The binding site on this target, a bacterial DUF4258 domain-containing protein, poses a problem of mixed chemistry. Aliphatic side chains on its strands lie among lysines, arginines and carboxylates, so a binder must cover nonpolar surface while accommodating charges of both signs. The variants below derive from a 74-residue helical minibinder. All structures and binding effects are computed, and none has been measured.

Target sequence: MRHKWLPATLAGIRELAAQRKVRFTPKALQALAALDLGLDQEDACGVLLDLAPGDLVKRRVSRKTGEWMYVFEPTVAGTVIYVKMVLRDDCVVISFHDEGGEGDESD

Starting binder sequence: MSVMGLMEETKEALRQGDIAEAMYLFSELADQVPSPDYLFYLYYDIIDDAPEDLDWPPLYQLFERYVEAKLRAQ

Backbone model:
């Protein structure tokens, strides 16, 4: 399925990650540590830089904020990672956990 | 009270639908963060776990305006 918006969105994510304009919520930081892959926030920014169109799961309008929320599932070191974010002046990462891991994400 | 403790209390107030308490606790949280910018990211954490059935349009506007007011005051 083609998403005409996706190339521009991926370019935006890449630009923010390259500029280190990426913020992780405390929950996302906790989940990053729990992956036990030895990834720090710099490594997680690298994951965002490498997102590909095929990693997209969905986007939806948040019922809480009215903003677009983006969900990707890239594979990192053999692990499928659930990544949920919003894009503002920064990329705000709300979720960053393995796809079969902790947390009952509403997505 | 710590930042993480205040975040959890704010989430609990939202789970109970106690908007006045949630806003009070969020204002207390604002006094403990190093800058209003940081408060913005904590907000996304807090609301991610909150009930979907709250009246979100005015509630989101209330939180957004509060954060914006803090940013302009710095």
């Amino acid at each position: 399925m083609r998403h005409k918006w996706l190339p521009a969105t991926l370019a935006g994510i890449r630009e923010l990650a390259a500029q280190r304009k990426v913020r992780f919520t405390p929950k996302a930081l906790q989940a990053l540590a729990a992956l036990d892959l030895g990834l720090d926030q710099e490594d997680a920014c690298g994951v965002l830089l490498d997102l590909a169109p095929g990693d997209l799961v969905k986007r939806r309008v948040s019922r809480k904020t009215g903003e677009w929320m983006y969900v990707f599932e890239p594979t990192v070191a053999g692990t499928v990672i659930y990544v949920k974010m919003v894009l503002r002046d920064d990329c705000v990462v709300i979720s960053f956990h393995d796809e079969g891991g902790e947390g009952d994400e509403s997505d | 009270m710590s930042v993480m403790g205040l975040m959890e209390e704010t989430k609990e107030a939202l789970r109970q639908g106690d908007i006045a308490e949630a806003m009070y606790l969020f204002s207390e949280l604002a006094d403990q963060v190093p800058s209003p910018d940081y408060l913005f990211y904590l907000y996304y954490d807090i609301i991610d776990d909150a009930p979907e059935d709250l009246d979100w349009p005015p509630l989101y506007q209330l939180f957004e305006r509060y954060v914006e007011a803090k940013l302009r005051a710095q």

Each design mutates the best design so far and is compared with it; mutations are carried forward only where stated.

## Design 1

If F40Y, Y44E and E52Q are applied to the binder, predicted binding falls sharply. Binder Tyr44, in helix 3, originally lies against target Val86, Val92 and Ile94 and hydrogen-bonds to Glu67 and Arg88. Glutamate probably suits that nonpolar patch poorly, but the variant cannot be placed reliably and the mutations cannot be separated.

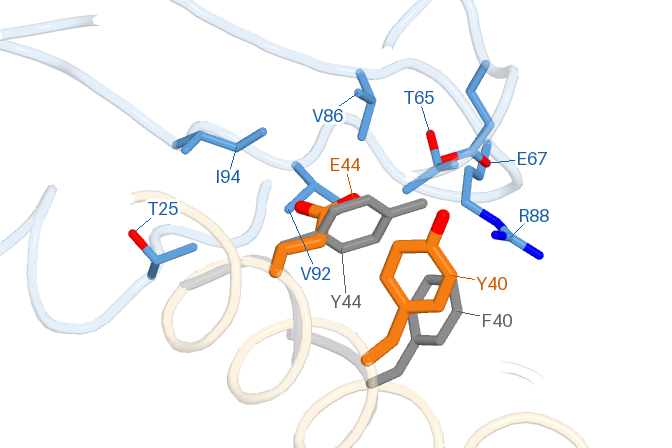
Y44E and F40Y overlaid on the earlier pose near target Glu67, Val86 and Arg88, with old side chains gray, new ones orange and target residues blue. The close-ups each come from a single predicted structure, whose polar contacts are dashed; the description keeps to bonds found in a majority of the models.

## Design 2

The modelled interaction between the target and the Y44V, D45T, D49W variant suffers greatly. No dependable complex emerges. Besides losing the Tyr44 ring, the binder gives up Asp45, which hydrogen-bonds to the backbone of target Lys27, and loop residue Asp49, which pairs with that lysine's charge. Any of these losses could matter.

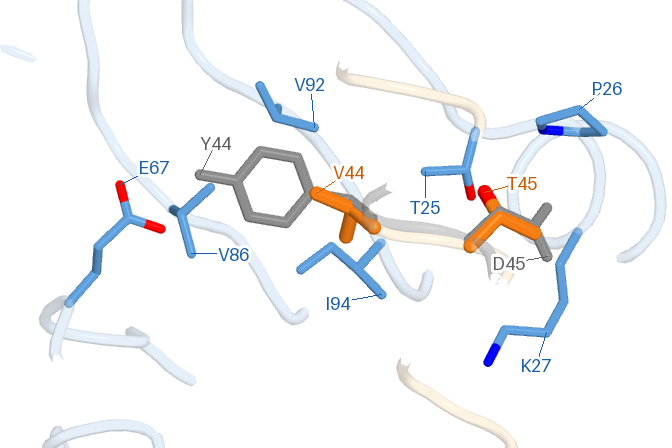
Y44V and D45T overlaid on the earlier pose near target Pro26, Lys27 and Val86.

## Design 3

The Y41A and L71K mutations greatly help predicted binding and are carried forward. Binder Tyr41 hydrogen-bonds to target Arg23 and Asp90, whereas alanine only grazes the surface. Binder Asp37 now forms a salt bridge with target Arg23, and in helix 4, Lys71 reaches target Asp89 where leucine had no lasting partner. Relief of crowding, the new charge pairs or both may explain the gain.

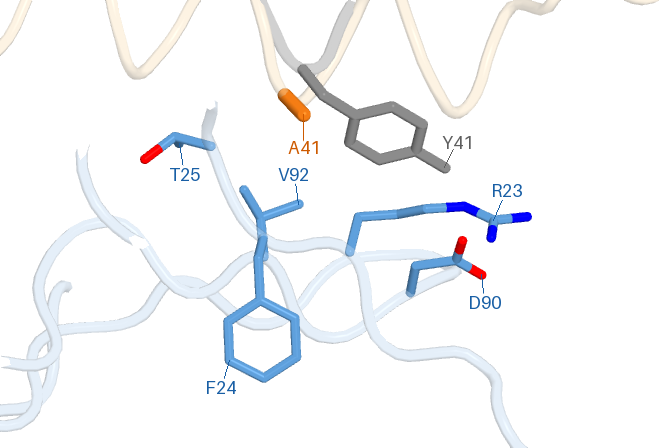
Y41A beside target Arg23, Asp90 and Val92.

## Design 4

The F40V, Y43R, F63I variant looks, in the model, like a worse binder than the best design so far. Binder Val40 loses the phenylalanine's packing against target Arg88, and Arg43 brings a positive charge near that same arginine, a plausible source of repulsion. Binder Ile63 makes no stable contact, and the Lys71 bridge to target Asp89 disappears.

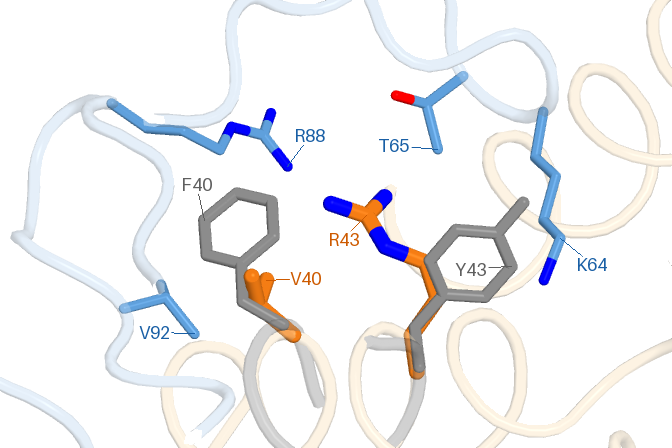
F40V and Y43R beside target Lys64, Arg88 and Val92.

## Design 5

Given D37Y, A41V and E52D, binding is expected to diminish. Binder Tyr37 forfeits the salt bridge to target Arg23, while Val41 presses against target Arg23 and Thr25, which alanine only brushed. A new bridge from binder Asp52 to target Lys64 apparently does not compensate.

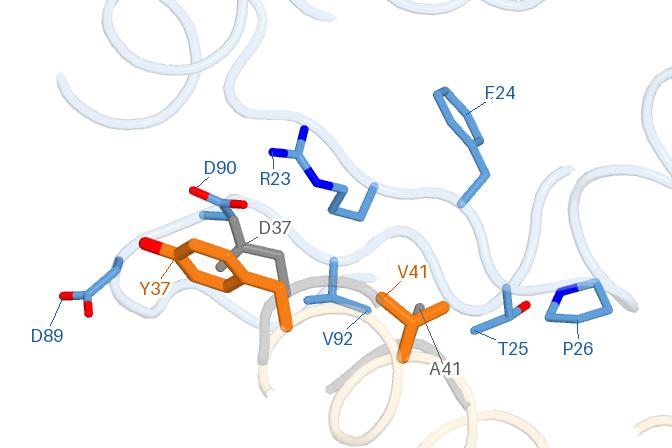
A41V and D37Y beside target Arg23, Thr25 and Asp90.

## Design 6

If D37A and D45Q are introduced, predicted binding drops steeply. Binder Ala37 cannot pair with target Arg23, and Gln45 is longer than the aspartate that fits against target Thr25, Pro26 and the Lys27 backbone. A short carboxylate may suit this start of a target helix, although the variant's placement is too uncertain to confirm it.

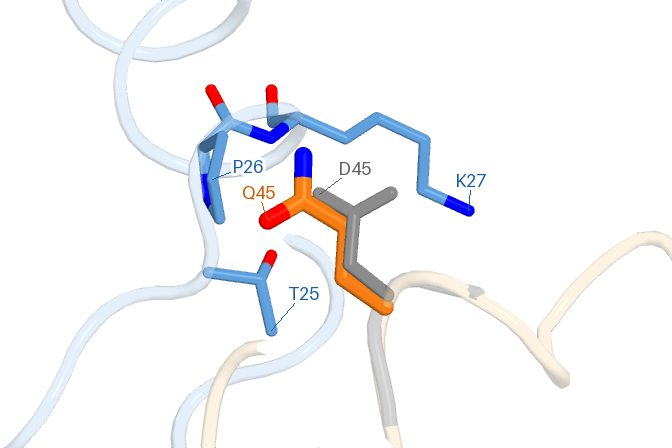
D45Q overlaid on the earlier pose near target Thr25, Pro26 and Lys27.

## Design 7

The computed interaction with the Y44M, W56Q variant suffers severely. No reliable binding mode is found. Methionine lacks the hydroxyl that binder Tyr44 offers target Glu67, and glutamine lacks the broad ring that binder Trp56, in helix 4, lays against target Lys64. Either aromatic loss could be responsible.

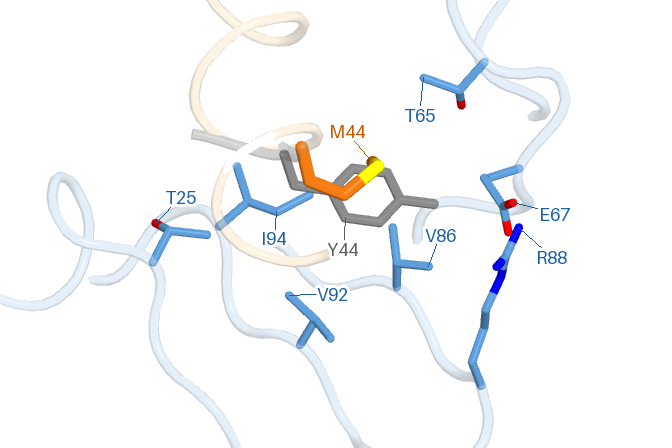
Y44M beside target Glu67, Val86, Val92 and Ile94.

## Design 8

The E12R, D37S and E52P mutations help predicted binding and are retained. Binder Ser37 trades the salt bridge to target Arg23 for a hydrogen bond and removes a negative charge near target Asp90. Binder Arg12, in helix 1, has no steady partner, and Pro52 only skims the target, though it may stiffen its loop. Binder Asp48 gains a backbone hydrogen bond with target Ser106. No single mutation can be credited.

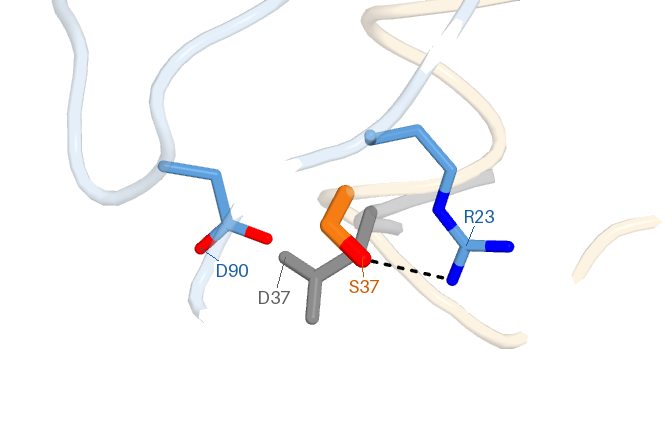
D37S beside target Arg23 and Asp90.

## Design 9

The Y44H, A50I, E64Q variant is predicted to be a much worse binder than the best design so far. Binder His44 keeps the hydrogen bond to target Glu67 but no longer covers Thr65 or Val86, and binder Gln64 loses the salt bridge to target Arg88. Binder Ile50 preserves the backbone bond to target Lys64. The surviving hydrogen bonds seem insufficient on their own.

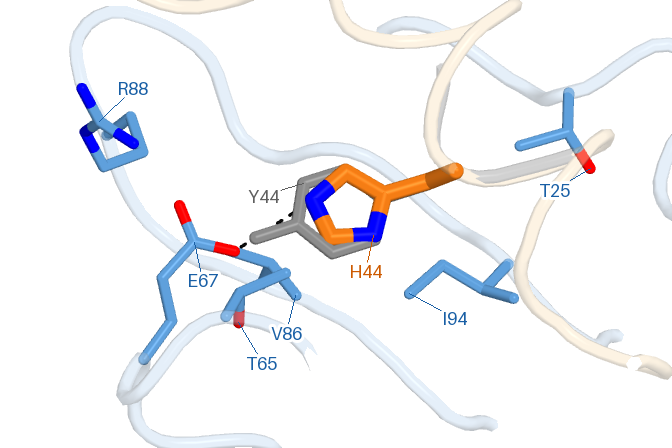
Y44H beside target Thr65, Glu67, Val86 and Ile94.

## Design 10

Given A41I and A50D, the model expects greatly diminished binding. Binder Ile41 still touches target Arg23 but leaves Thr25, and binder Ser37 loses its bond to that arginine. The backbone bonds from binder positions 48 and 50 to target Lys64 also vanish. Bulk at 41, a disturbed binder loop or both may be at fault.

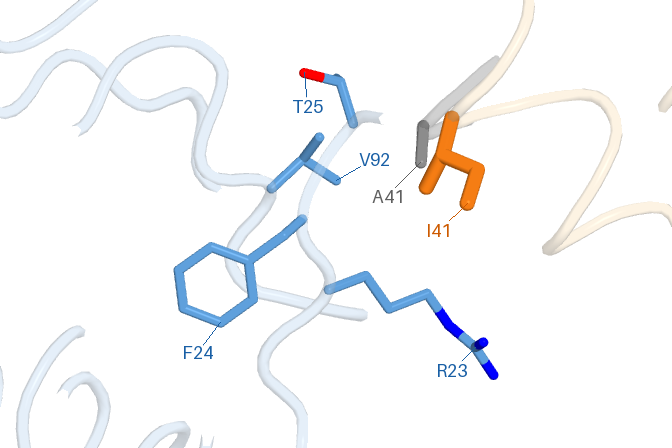
A41I beside target Arg23, Thr25 and Val92.

## Design 11

If I47H and P52Y are applied, computed binding goes down markedly. Binder His47 keeps the isoleucine's contacts with target Lys64 and adds a hydrogen bond to Ser62, while binder Tyr52 settles against target Arg63 and Asp107. However, binder Asp48 loses its backbone bonds with target Lys64 and Ser106, suggesting that the added contacts come at the cost of backbone alignment.

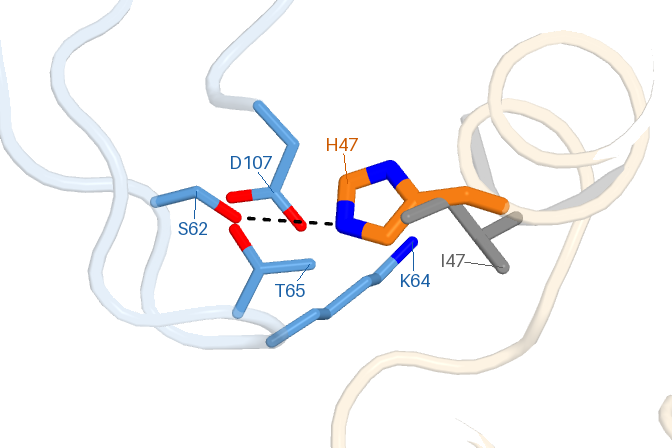
I47H beside target Ser62, Lys64 and Thr65.

## Design 12

The predicted interaction with the F40S, D45T, K71N variant suffers heavily. The binder gives up the ring resting on target Arg88 and Val92, the carboxylate facing the target Lys27 backbone, and the lysine paired with target Asp89. Without a trustworthy complex, the loss cannot be apportioned.

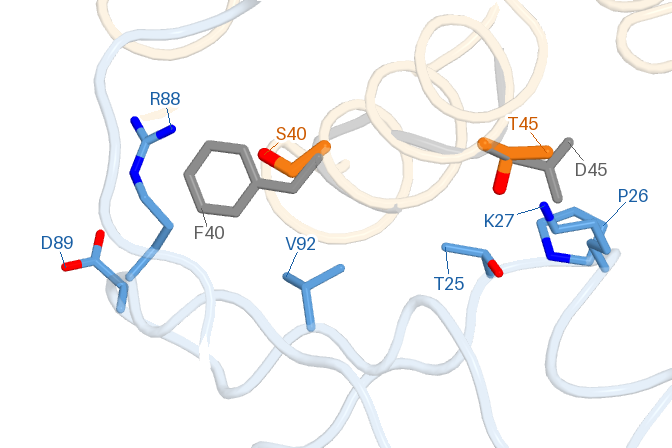
D45T and F40S overlaid on the earlier pose near target Lys27, Arg88 and Val92.

## Design 13

The F40W, Y44F and V67Y mutations hurt modelled binding. Packing actually expands: binder Trp40 spreads onto target Val86, Leu87 and Asp90, and binder Tyr67 reaches target Arg88, which valine did not. Binder Phe44 still covers the nonpolar patch but cannot hydrogen-bond to target Glu67. The missing hydroxyl may matter, although it is not tested alone.

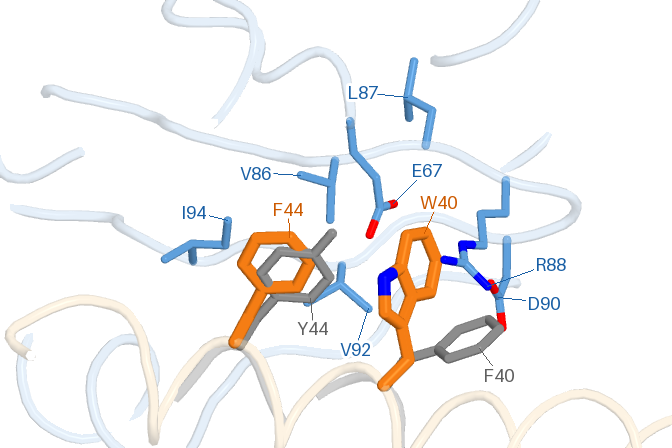
Y44F and F40W beside target Glu67, Val86 and Arg88.

## Design 14

The D45R, E64V variant looks far worse in prediction than the best design so far. It has no convincing placement. Binder Arg45 would put a long cation where aspartate meets target Lys27, and binder Val64 cannot form a salt bridge with target Arg88. Both plausibly weaken the match to these basic residues.

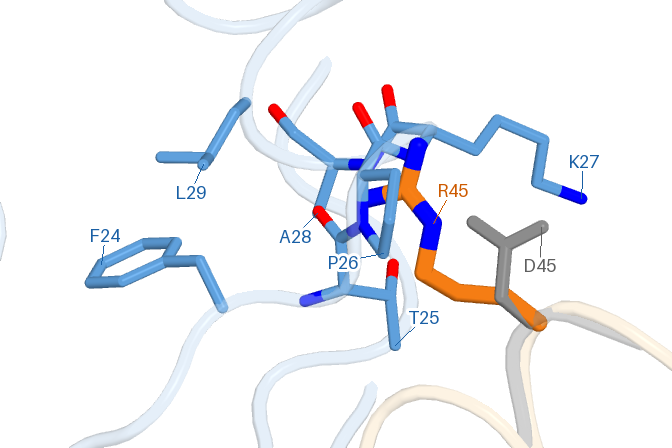
D45R overlaid on the earlier pose near target Thr25, Pro26 and Lys27.

## Design 15

Given S37E and F40I, binding is expected to improve, and both are kept. Binder Glu37 rests against target Arg23 in place of the serine's hydrogen bond, and Ile40 touches target Arg88 and Val92 more lightly than phenylalanine did. Binder Tyr44 now packs against and hydrogen-bonds to target Arg88. A smaller neighbor may permit this, but neither mutation is isolated.

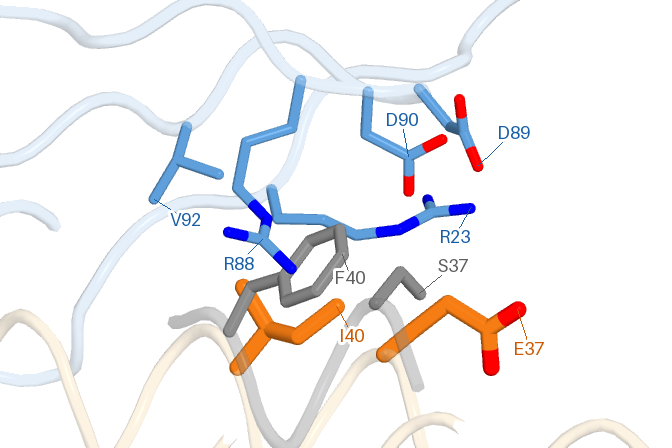
F40I and S37E beside target Arg23, Arg88 and Val92.

## Design 16

If L42F, Y60R and F63Y are applied, predicted binding falls substantially. Beforehand, binder Leu42 contacts target Pro26, binder Tyr60 lies on target Thr65 and hydrogen-bonds to Glu67, and binder Phe63 rests on target Arg88. Arginine may be unwelcome beside the target's basic loops, but no reliable complex is available to show the cause.

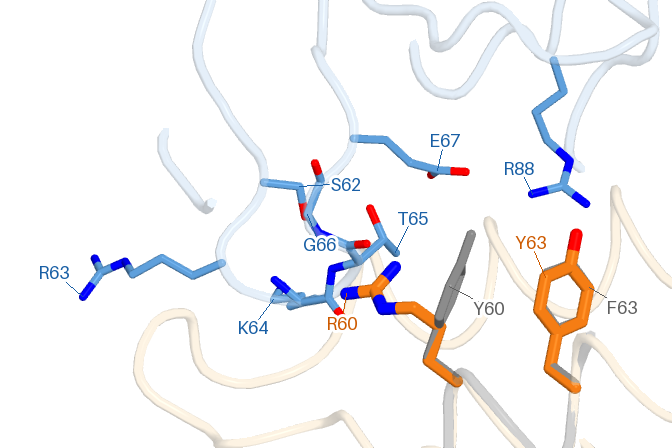
Y60R and F63Y overlaid on the earlier pose near target Thr65, Glu67 and Arg88.

## Final design and interface preferences

Design 15 is the best overall and is predicted to bind far better than the start. Relative to the start, it carries E12R, D37E, F40I, Y41A, E52P and L71K.

Final binder sequence: MSVMGLMEETKRALRQGDIAEAMYLFSELADQVPSPEYLIALYYDIIDDAPPDLDWPPLYQLFERYVEAKKRAQ

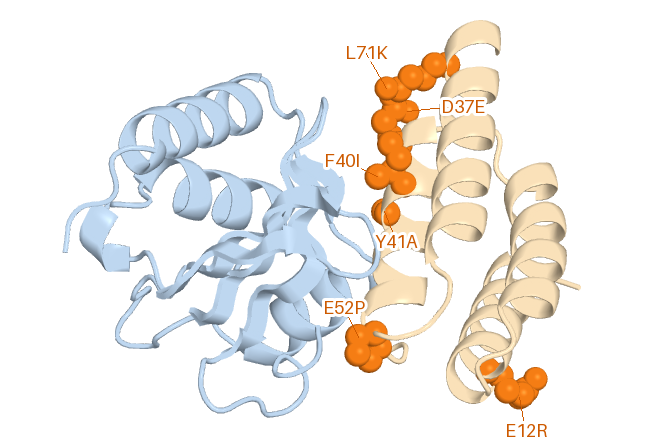
The final complex, with the target pale blue, the binder pale orange and side chains that differ from the start as orange spheres.

The predictions favor an interface centered on binder helix 3. Tyrosine suits position 44, with its ring on target Val86, Val92 and Ile94 and hydrogen bonds to Glu67 and Arg88. Aspartate suits position 45, against target Thr25, Pro26 and the Lys27 backbone. Every design replacing either residue fares worse, though always alongside other mutations.

Around this center, the favored design pairs binder Asp48 with target Lys27 and Lys84, binder Asp49 with target Lys27, binder Glu64 with target Arg88, and binder Lys71 with target Asp89. Backbone bonds from binder positions 47, 48 and 50 hold target Lys64, while the helix 4 aromatics Trp56, Tyr60 and Phe63 lie on target Lys64, Thr65 and Arg88, respectively.

The predictions also favor alanine at binder position 41, and accommodate isoleucine at 40 and serine or glutamate at 37. They argue against larger residues at 41, arginine at 43, 45 or 60, and extra packing gained at the expense of the Tyr44 hydroxyl or the backbone bonds to target Lys64.